A phenylalanine on a helix, with glutamines and a glutamate nearby, is the most distinctive residue of this site on a trigger factor ribosome-binding bacterial domain-containing protein from Bacillariophyta. The binder is an 81-residue minibinder with three helices and an acidic tail. All structures and outcomes described here are computational predictions, untested by experiment.

Target sequence: MAEELELKPEPEGGEELTALSSMEGSRMKNLGENSKLKSDEGAVYDFWLLSVAEAGLIKEIRTQILKDAAKKANFPGFRKGQIPPYAQPQITTFAVQEAVIKTVEAGVEAYGLKALPGSDGEIEVQEDVADMAKGWKNGESLTFTTKFSAILDPEKKSQPADTEETTDE

Starting binder sequence: NHRAKFFQEFLKNRKRMRKFFLFLLFKFLKKNPPLLSEDELFEDFLDFFYDVMSNYTFEEFFEKYSDFSDDFFDDDDEDDE

In silico complex, binder last:
């Protein structure tokens, strides 16, 4: 049986956001204000993001890591530059981890959010990244979900919408 | 918690973190010959890797790597003169 990744349940509440720029296969929910976090740049909200780490991105990152590994590989029973099969799952996991973070950073931008610095902006992957990597096959994208805190970009309020723009508060 | 925080720092210094990861991986695999179970080897490495990341900055560990002074990561392999 294929070891299909099982996604954690989508939160029941929250407000679906519309992406400002294309991010195929994604969905973002605003889960509400995080009153425990404060920022000089605005109110902090909690978000849930469904997103896809694209196969091409994962492959590119993994290939770059393997190229670096090959420069130093010298294992018993293998030619110099050959990566043993038992070393490849760890490399794949690292590549998936990097791809996941780059994908979430793209989502923050695509949905008009502003990242929080340091631990306040910590990204929590809801699935097990090791299991994601273990089941990954070359040429496949990985769908996953994350939770994180961020600020809504104030520029959203400057768009001409049904409400008038005003500078007085 | 520490694993997600580590990932953010990893992206800020991607090239150096990849080299650091590979150094730890190869050192771990040479110290621990292939086991009966690849799953056990995989989990043991992950535990080791994140434990190191919790206890050291990557600069501290990079300094130790230089002190061991094998040529595992020669600076800049792309253009040896």
């Amino acid at each position: 049986m294929a070891e299909e990744l099982e996604l954690k349940p989508e939160p029941e509440g929250g407000e679906e956001l519309t992406a400002l720029s294309s991010m195929e296969g994604s969905r973002m929910k605003n889960l509400g204000e995080n009153s425990k976090l404060k920022s000089d740049e605005g109110a902090v909200y909690d978000f849930w993001l469904l997103s896809v780490a694209e196969a091409g991105l994962i492959k590119e990152i993994r290939t770059q890591i393997l190229k670096d590994a090959a420069k130093k590989a010298n294992f018993p029973g293998f030619r110099k530059g050959q990566i043993p099969p038992y070393a490849q799952p760890q490399i794949t996991t690292f590549a998936v981890q990097e791809a996941v973070i780059k994908t979430v950073e793209a989502g923050v931008e695509a949905y008009g959010l502003k990242a929080l610095p340091g631990s306040d902006g910590e990204i929590e992957v809801q699935e097990d990244v090791a299991d994601m990597a273990k089941g990954w096959k070359n040429g496949e994208s990985l769908t996953f979900t994350t939770k994180f805190s961020a600020i809504l970009d104030p520029e959203k309020k400057s768009q001409p919408a049904d409400t008038e723009e005003t500078t007085d508060e | 918690n520490h694993r997600a925080k580590f990932f953010q720092e990893f992206l800020k210094n991607r090239k150096r973190m990849r080299k650091f990861f590979l150094f730890l991986l190869f050192k771990f695999l040479k110290k621990n010959p292939p086991l009966l179970s690849e799953d056990e080897l995989f989990e043991d490495f992950l535990d080791f890797f994140y434990d190191v990341m919790s206890n050291y900055t990557f600069e501290e560990f990079f300094e130790k790597y230089s002190d061991f002074s094998d040529d595992f990561f020669d600076d800049d392999d792309e253009d040896d003169e």

Each mutant is made from the best design so far, initially the starting binder, and is compared with it. Substituted residues always belong to the binder, and the residues they contact belong to the target.

## Mutant 1: L11K/F26Q

Leu11, in helix 1, packs against target Glu98 and Ile101, while Phe26, in helix 2, rests on Ala69, Lys72, Ala73 and Phe75. Following L11K/F26Q, the target is predicted to be bound far more weakly. No reliable complex emerges, perhaps because this binder cannot spare nonpolar packing at two separate patches.

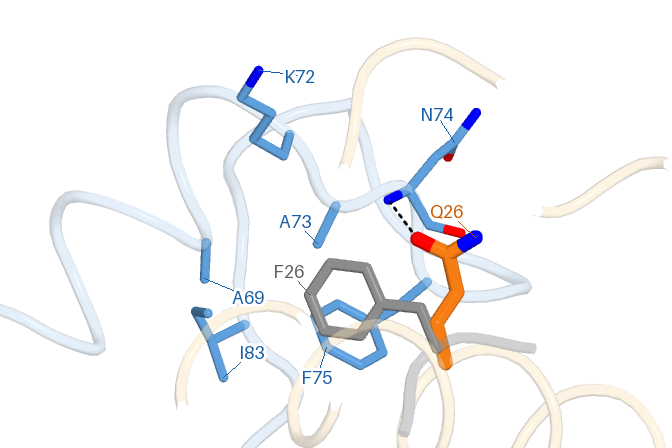
F26Q near target Ala69, Lys72, Ala73 and Phe75, with the old side chain gray, the new one orange and target residues blue. Dashes in these pictures mark polar contacts in a single prediction; the text goes by what most predictions agree on, which may be fewer bonds.

## Mutant 2: F26Q/D39E

The same replacement of Phe26 is paired with a longer acid at Asp39, a helix 3 residue without a stable target contact. Predicted affinity declines steeply, and the binding mode is unresolved. Since D39E is conservative, losing the ring against target Phe75 is the likelier cause.

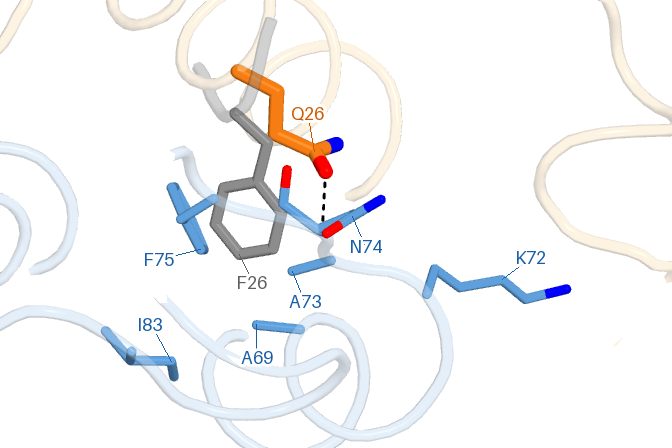
F26Q beside target Lys72, Ala73, Asn74 and Phe75.

## Mutant 3: R18P/L22D/L46I

In helix 2, Arg18 hydrogen-bonds to target Gln64, packs on Ile65 and forms a salt bridge with Glu98; Leu22 touches Ile65, Asp68, Ala69 and Ile91. Leu46, in helix 3, grazes Ala130. Under these substitutions, modelled binding is much worse, with no dependable placement. Proline may distort the helix, and aspartate would bring negative charge close to target Asp68.

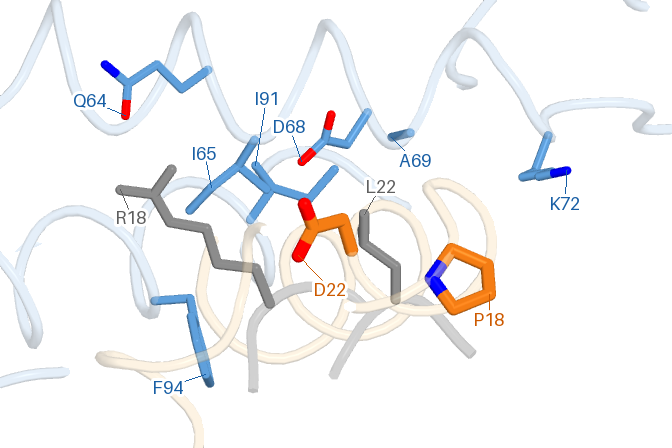
R18P and L22D, superimposed on the earlier pose, near target Gln64, Ile65, Asp68 and Ile91.

## Mutant 4: F42V/L46F

Phe42 lies against target Pro89, Gln90, Thr93 and Ala130, whereas Leu46, one turn along helix 3, scarcely reaches the target. Introduced into this binder, F42V/L46F is a predicted improvement and becomes the best design so far.

Val42 retains Pro89 and Gln90, and Phe46 now covers Gln90, Thr93 and Phe94, although binder Leu29 loses target Phe75. Shifting the aromatic ring along the helix plausibly helps by bringing it to target Phe94, with the smaller valine making room. Neither substitution is tested alone.

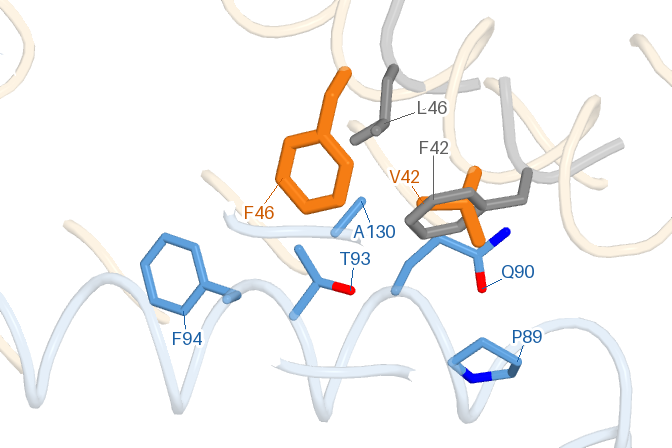
F42V and L46F with target Pro89, Gln90, Thr93 and Phe94.

## Mutant 5: R14L/R18V/F21T

Along helix 2, Arg14 lies against target Glu98 and near the like-charged Lys102, Arg18 engages Gln64, Ile65 and Glu98, and Phe21 packs on Gln90, Ile91 and Phe94. The computed effect on binding is strongly detrimental. The complex becomes uncertain, probably because positive charge beside Glu98 and a ring beside Phe94 disappear together.

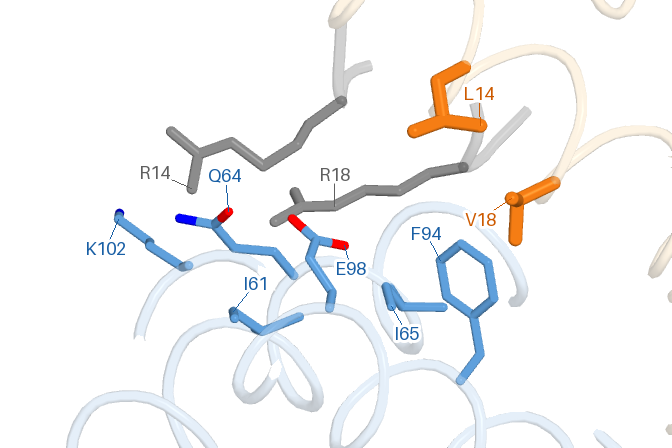
R18V and R14L, overlaid on the earlier pose, with target Gln64, Phe94, Glu98 and Lys102.

## Mutant 6: M17W/R18M/F49E

Met17 in helix 2 and Phe49 in helix 3 both touch target Phe94, and Arg18 pairs with Glu98. With M17W/R18M/F49E, the target is expected to be held far less well. No convincing pose remains to inspect. Methionine cannot form the salt bridge, tryptophan may crowd Phe94, and glutamate is a poor partner for its ring.

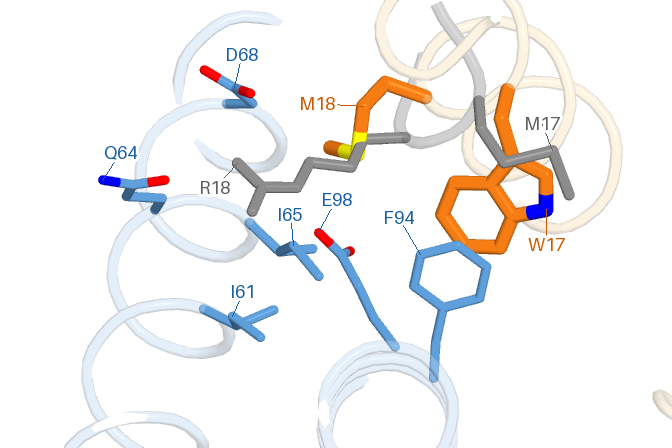
R18M and M17W, placed on the earlier pose, near target Gln64, Phe94 and Glu98.

## Mutant 7: L29V/F45Y/D76W

Leu29 in helix 2 packs on target Tyr86 and Ala87, Phe45 in helix 3 touches Gln90, and Asp76 in the tail has no persistent partner. Predicted affinity falls sharply, leaving the binder without a well-defined position. Valine is shorter than leucine and less suited to helices, which may matter, but the added hydroxyl or tryptophan could also be responsible.

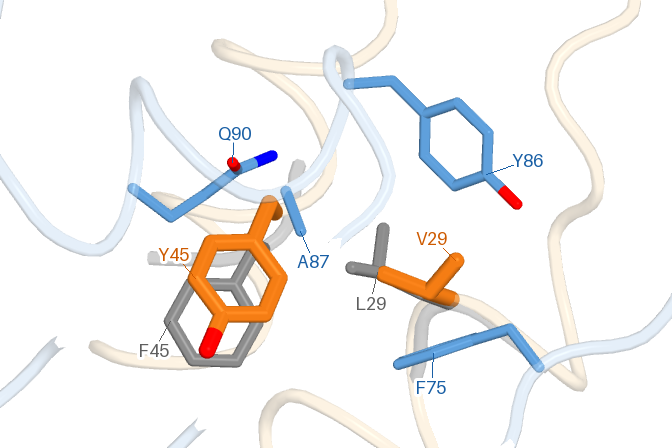
L29V and F45Y, superimposed on the earlier pose, beside target Tyr86, Ala87 and Gln90.

## Mutant 8: K5G/L29I/F49Q

Lys5 in helix 1 has no regular target contact, Leu29 meets target Tyr86 and Ala87, and Phe49 meets Phe94. Under K5G/L29I/F49Q, modelled binding is far worse, and no trustworthy complex forms. Isoleucine, like valine, branches near the backbone and may fit position 29 poorly. Glycine could also loosen helix 1, while glutamine removes aromatic packing.

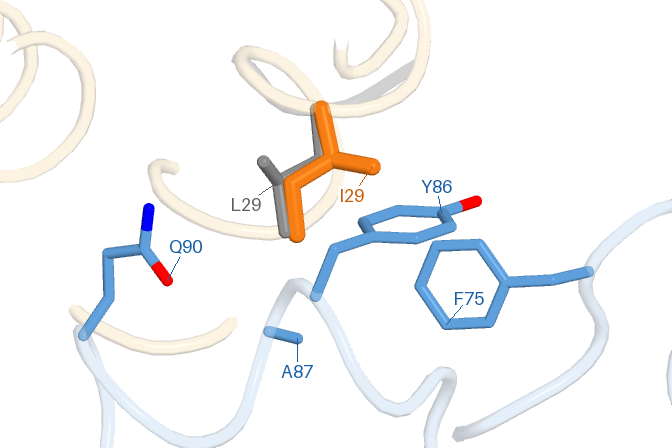
L29I near target Phe75, Tyr86, Ala87 and Gln90.

## Mutant 9: F7L/F10L/F20M

In helix 1, Phe7 packs on target Gln97 and Ile101. Phe10, in the same helix, and Phe20, in helix 2, make no lasting target contact. This combination is a predicted gain for binding and is carried forward as the best design so far.

Leu7 keeps the same partners, Leu10 reaches Phe94, Glu98 and Ile101, and Met20 stays off the interface. Binder Arg18 gains target Phe94, while binder Leu22 loses Ile65 and Ile91. The smaller leucines may let helix 1 settle against the target, although individual contributions cannot be separated.

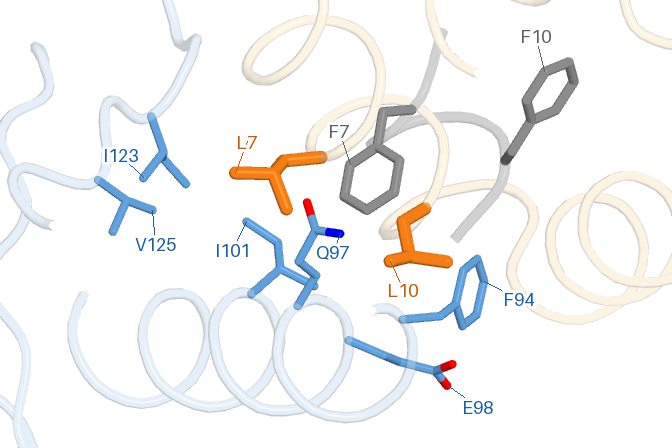
F7L and F10L, with the old binder laid onto the new pose, near target Phe94, Gln97, Glu98 and Ile101.

## Mutant 10: A4K/L11K/F26Q

Ala4 in helix 1 touches target Glu122, Leu11 now packs on Ile101 and Glu105, and Phe26 occupies its patch beside Phe75. The computed effect of A4K/L11K/F26Q is roughly neutral, and the mutant is not retained.

Lys4 adds a salt bridge to Glu124, Lys11 still touches Ile101, and Gln26 hydrogen-bonds to the Asn74 backbone while packing on Phe75. Binder Arg3 gains a salt bridge to target Asp128, but binder Met17 loses Phe94 and Tyr50 loses its hydrogen bond to Gln97. Gains and losses appear to balance.

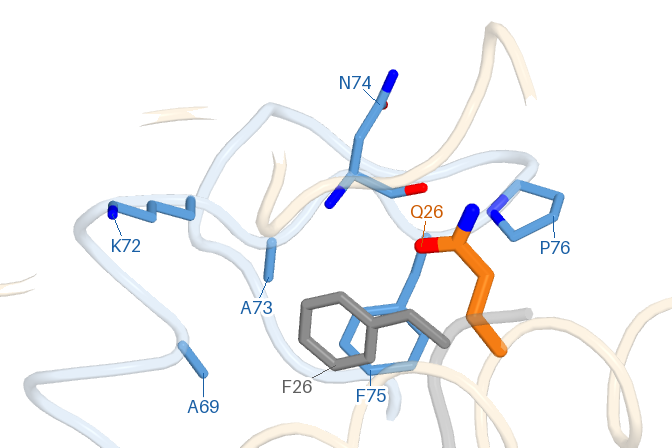
F26Q among target Lys72, Ala73, Asn74 and Phe75.

## Mutant 11: R14S/F21Y/F72Q

Arg14 forms a salt bridge with target Glu98, Phe21 sits on Gln90, Ile91 and Phe94, and Phe72 in the binder's tail touches target Lys72. Following these substitutions, much weaker binding is predicted.

Ser14 hardly reaches Glu98, and Gln72 has no steady partner. Tyr21 hydrogen-bonds to the Gln90 backbone but leaves Ile91. Binder Leu25 also loses Ile91, and binder Phe46 loses Gln90 and Phe94. The new hydrogen bond seems a poor exchange for the salt bridge and central packing.

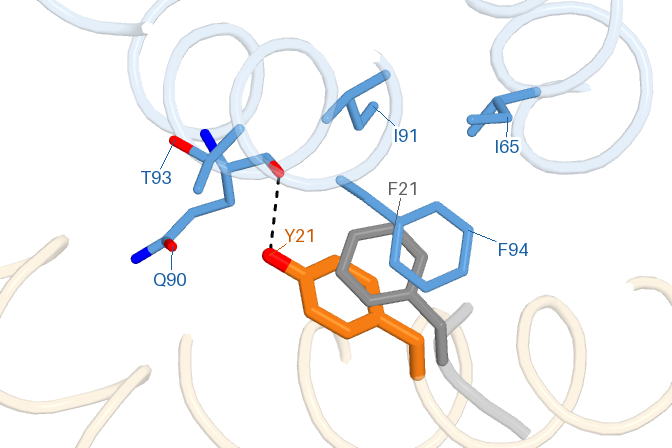
F21Y with target Gln90, Ile91, Thr93 and Phe94.

## Mutant 12: F6Q/L11R/L41Q

Phe6 in helix 1 packs on target Phe94 and Gln97, Leu11 contacts Ile101 and Glu105, and Leu41 in helix 3 brushes Tyr86 and Gln90. Predicted affinity declines. Neither Gln6 nor Arg11 holds a target contact, and Gln41 only skims Gln90. Although binder Phe49 regains Phe94, the weakened grip of helix 1 probably outweighs this.

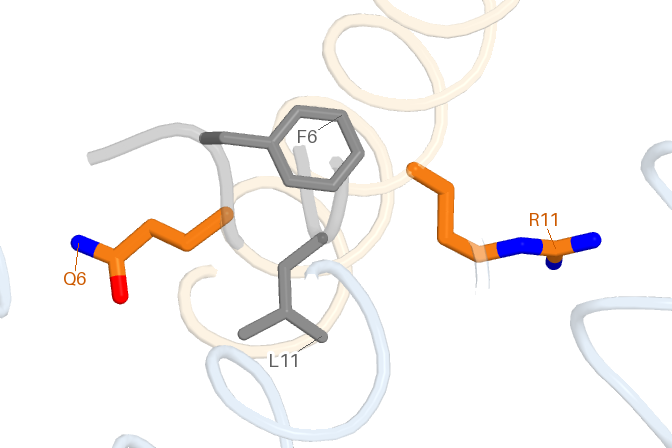
L11R and F6Q, with the old binder laid onto the new pose and no target residue close enough to draw.

## Mutant 13: A4K/F26Q

Ala4, beside target Glu122, and Phe26, beside Phe75, are replaced while Leu11 is kept. Under A4K/F26Q, modelled binding is worse. Lys4 again pairs with Glu124, and Gln26 bonds to the Asn74 backbone but leaves Phe75, which binder Leu25 and Leu29 now touch. Comparison with mutant 10 suggests that L11K helps in this setting, perhaps through the acidic surroundings of target Glu105, though no salt bridge appears there.

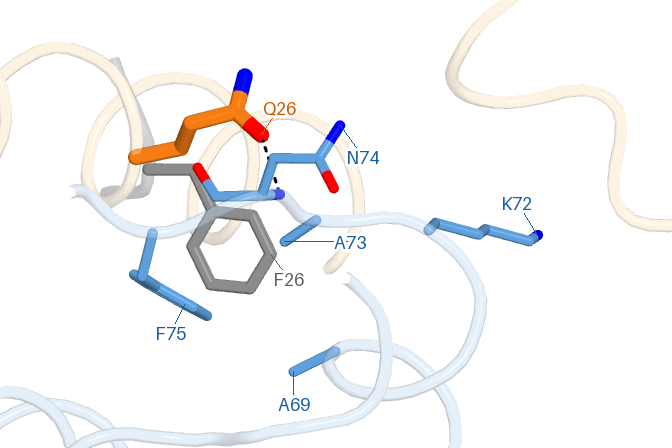
F26Q next to target Ala73, Asn74 and Phe75.

## Mutant 14: A4K/R18F/D77N

Ala4 touches target Glu122, and Asp77 in the tail grazes Lys72. Arg18 combines packing on Ile65 and Phe94 with polar bonds to Gln64 and Glu98. Together, these substitutions are a predicted setback. Lys4 merely packs on Glu122, and Asn77 makes no stable contact. Phe18 packs on Gln64, Ile65 and Phe94 without arginine's hydrogen bond or salt bridge, suggesting that bulk alone is insufficient here.

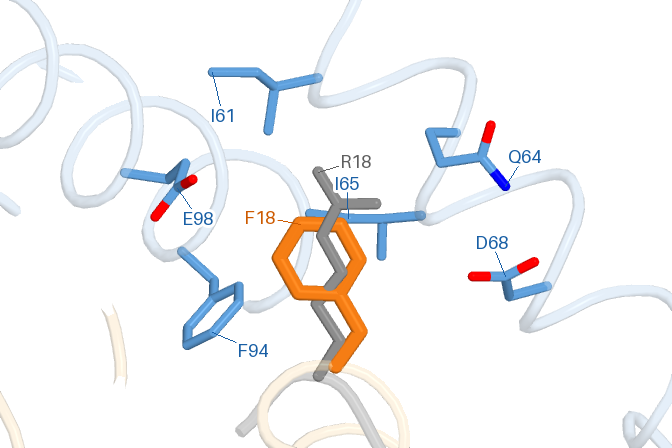
R18F near target Gln64, Ile65, Phe94 and Glu98.

## Mutant 15: L11K/F26Q

The substitutions of mutant 1 recur in the current binder, where Leu11 meets target Ile101 and Glu105, and Phe26 meets Ala69, Lys72, Ala73 and Phe75. The computed effect is about neutral, so the best design so far stands.

Lys11 keeps Ile101, and Gln26 bonds to the Asn74 backbone and touches Phe75, while binder Met17 and Phe46 lose target Phe94. The resemblance to mutant 10 implies that A4K adds little there. The contrast with mutant 1 suggests that the substitutions retained since then make the interface more tolerant.

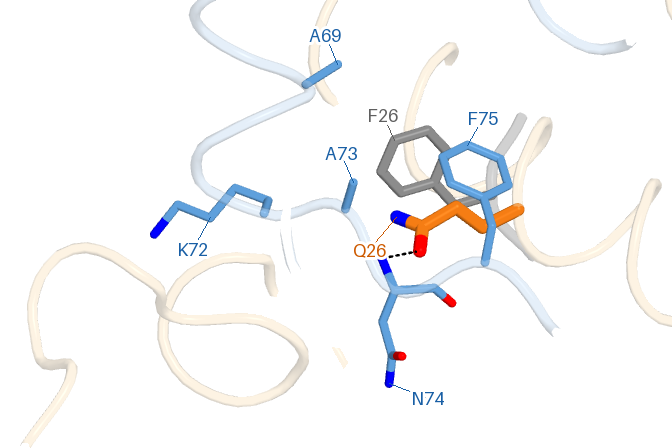
F26Q alongside target Ala69, Asn74 and Phe75.

## Mutant 16: L10F/F26N

Leu10 packs on target Phe94, Glu98 and Ile101, and Phe26 covers the patch from Ala69 to Phe75. Following L10F/F26N, the target is expected to be bound less well. Phe10 keeps leucine's partners, but binder Ala4 loses Glu122 and binder Phe6 loses Phe94. The short Asn26 only skims Ala73, Asn74 and Phe75. Either a shifted helix 1 or the underfilled patch could account for the decline.

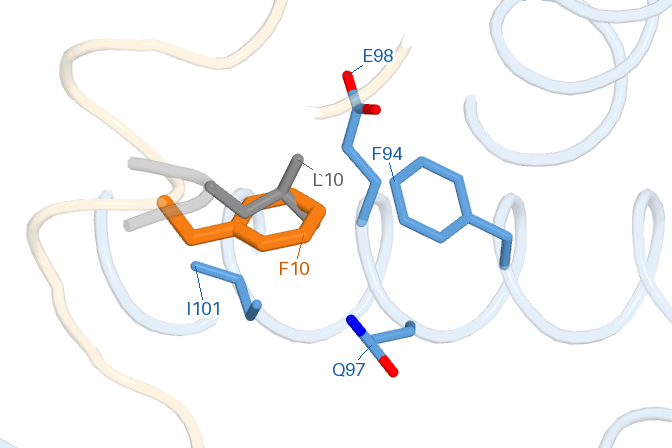
L10F with target Phe94, Gln97, Glu98 and Ile101.

## Mutant 17: R18E/D76V/D77N

Arg18 pairs with target Glu98. In the tail, Asp76 now has a backbone hydrogen bond with target Lys72, which Asp77 lightly touches. Predicted affinity drops greatly, and no credible pose is found. Charge reversal at position 18 probably repels Glu98, while removing the tail's aspartates may lessen attraction to Lys72.

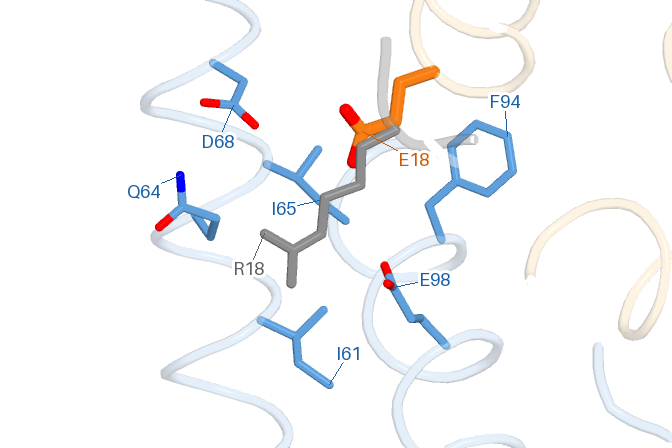
R18E near target Gln64, Asp68, Phe94 and Glu98.

## Mutant 18: R14L/F26L

Arg14 forms its salt bridge with target Glu98, and Phe26 packs on Ala69, Lys72, Ala73 and Phe75. Under R14L/F26L, modelled binding is far worse, with the binder's placement uncertain. Leucine cannot pair with Glu98 at position 14, and at position 26 it offers neither phenylalanine's broad ring nor glutamine's hydrogen bond, so both losses may contribute.

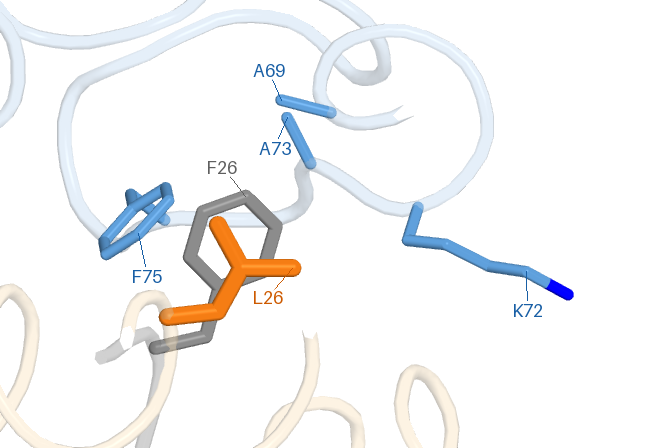
F26L, overlaid on the earlier pose, with target Ala69, Lys72, Ala73 and Phe75.

## Overall result and target preferences

The best design overall is mutant 9, which carries F7L/F10L/F20M/F42V/L46F. It is predicted to bind far better than the starting binder, with a confidently modelled interface.

Final binder sequence: NHRAKFLQELLKNRKRMRKMFLFLLFKFLKKNPPLLSEDELVEDFFDFFYDVMSNYTFEEFFEKYSDFSDDFFDDDDEDDE

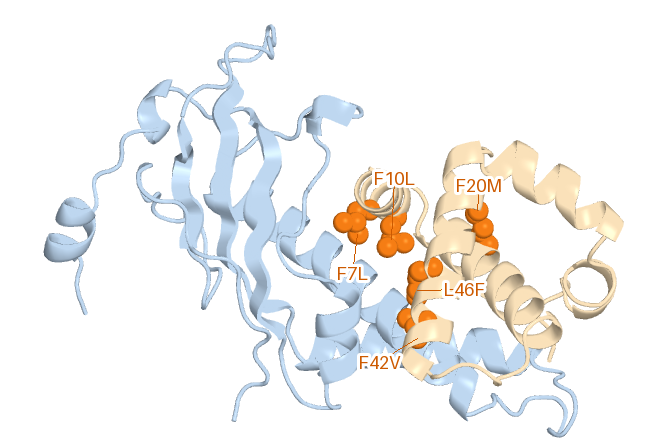
The final complex, with the target pale blue, the binder pale orange and side chains that differ from the start shown as orange spheres.

The predictions favor nonpolar cover around target Phe94, supplied by binder Phe6, Leu10, Met17, Phe21 and Phe46. Leucines at binder positions 7 and 10 suit the surface near target Ile101, and a small Val42 accompanies Phe46 over target Pro89, Gln90 and Thr93. Binder Leu22, Leu25 and Leu29 extend the packing to target Ala69, Ile91 and Tyr86, respectively.

They also favor arginines at binder positions 14 and 18, facing target Glu98, with Arg18 also bonding to Gln64. Every mutant replacing either fares worse, although always with other substitutions present. Phenylalanine is the most dependable choice at binder position 26, against target Phe75; glutamine breaks even only alongside Lys11 in the improved binder.

The modelled results argue against removing or reversing the positive charge near target Glu98, replacing the rings around Phe94 with polar side chains, and putting proline in helix 2. More tentatively, they disfavor valine or isoleucine at binder position 29, and they show no clear reward for a peripheral salt bridge to target Glu124.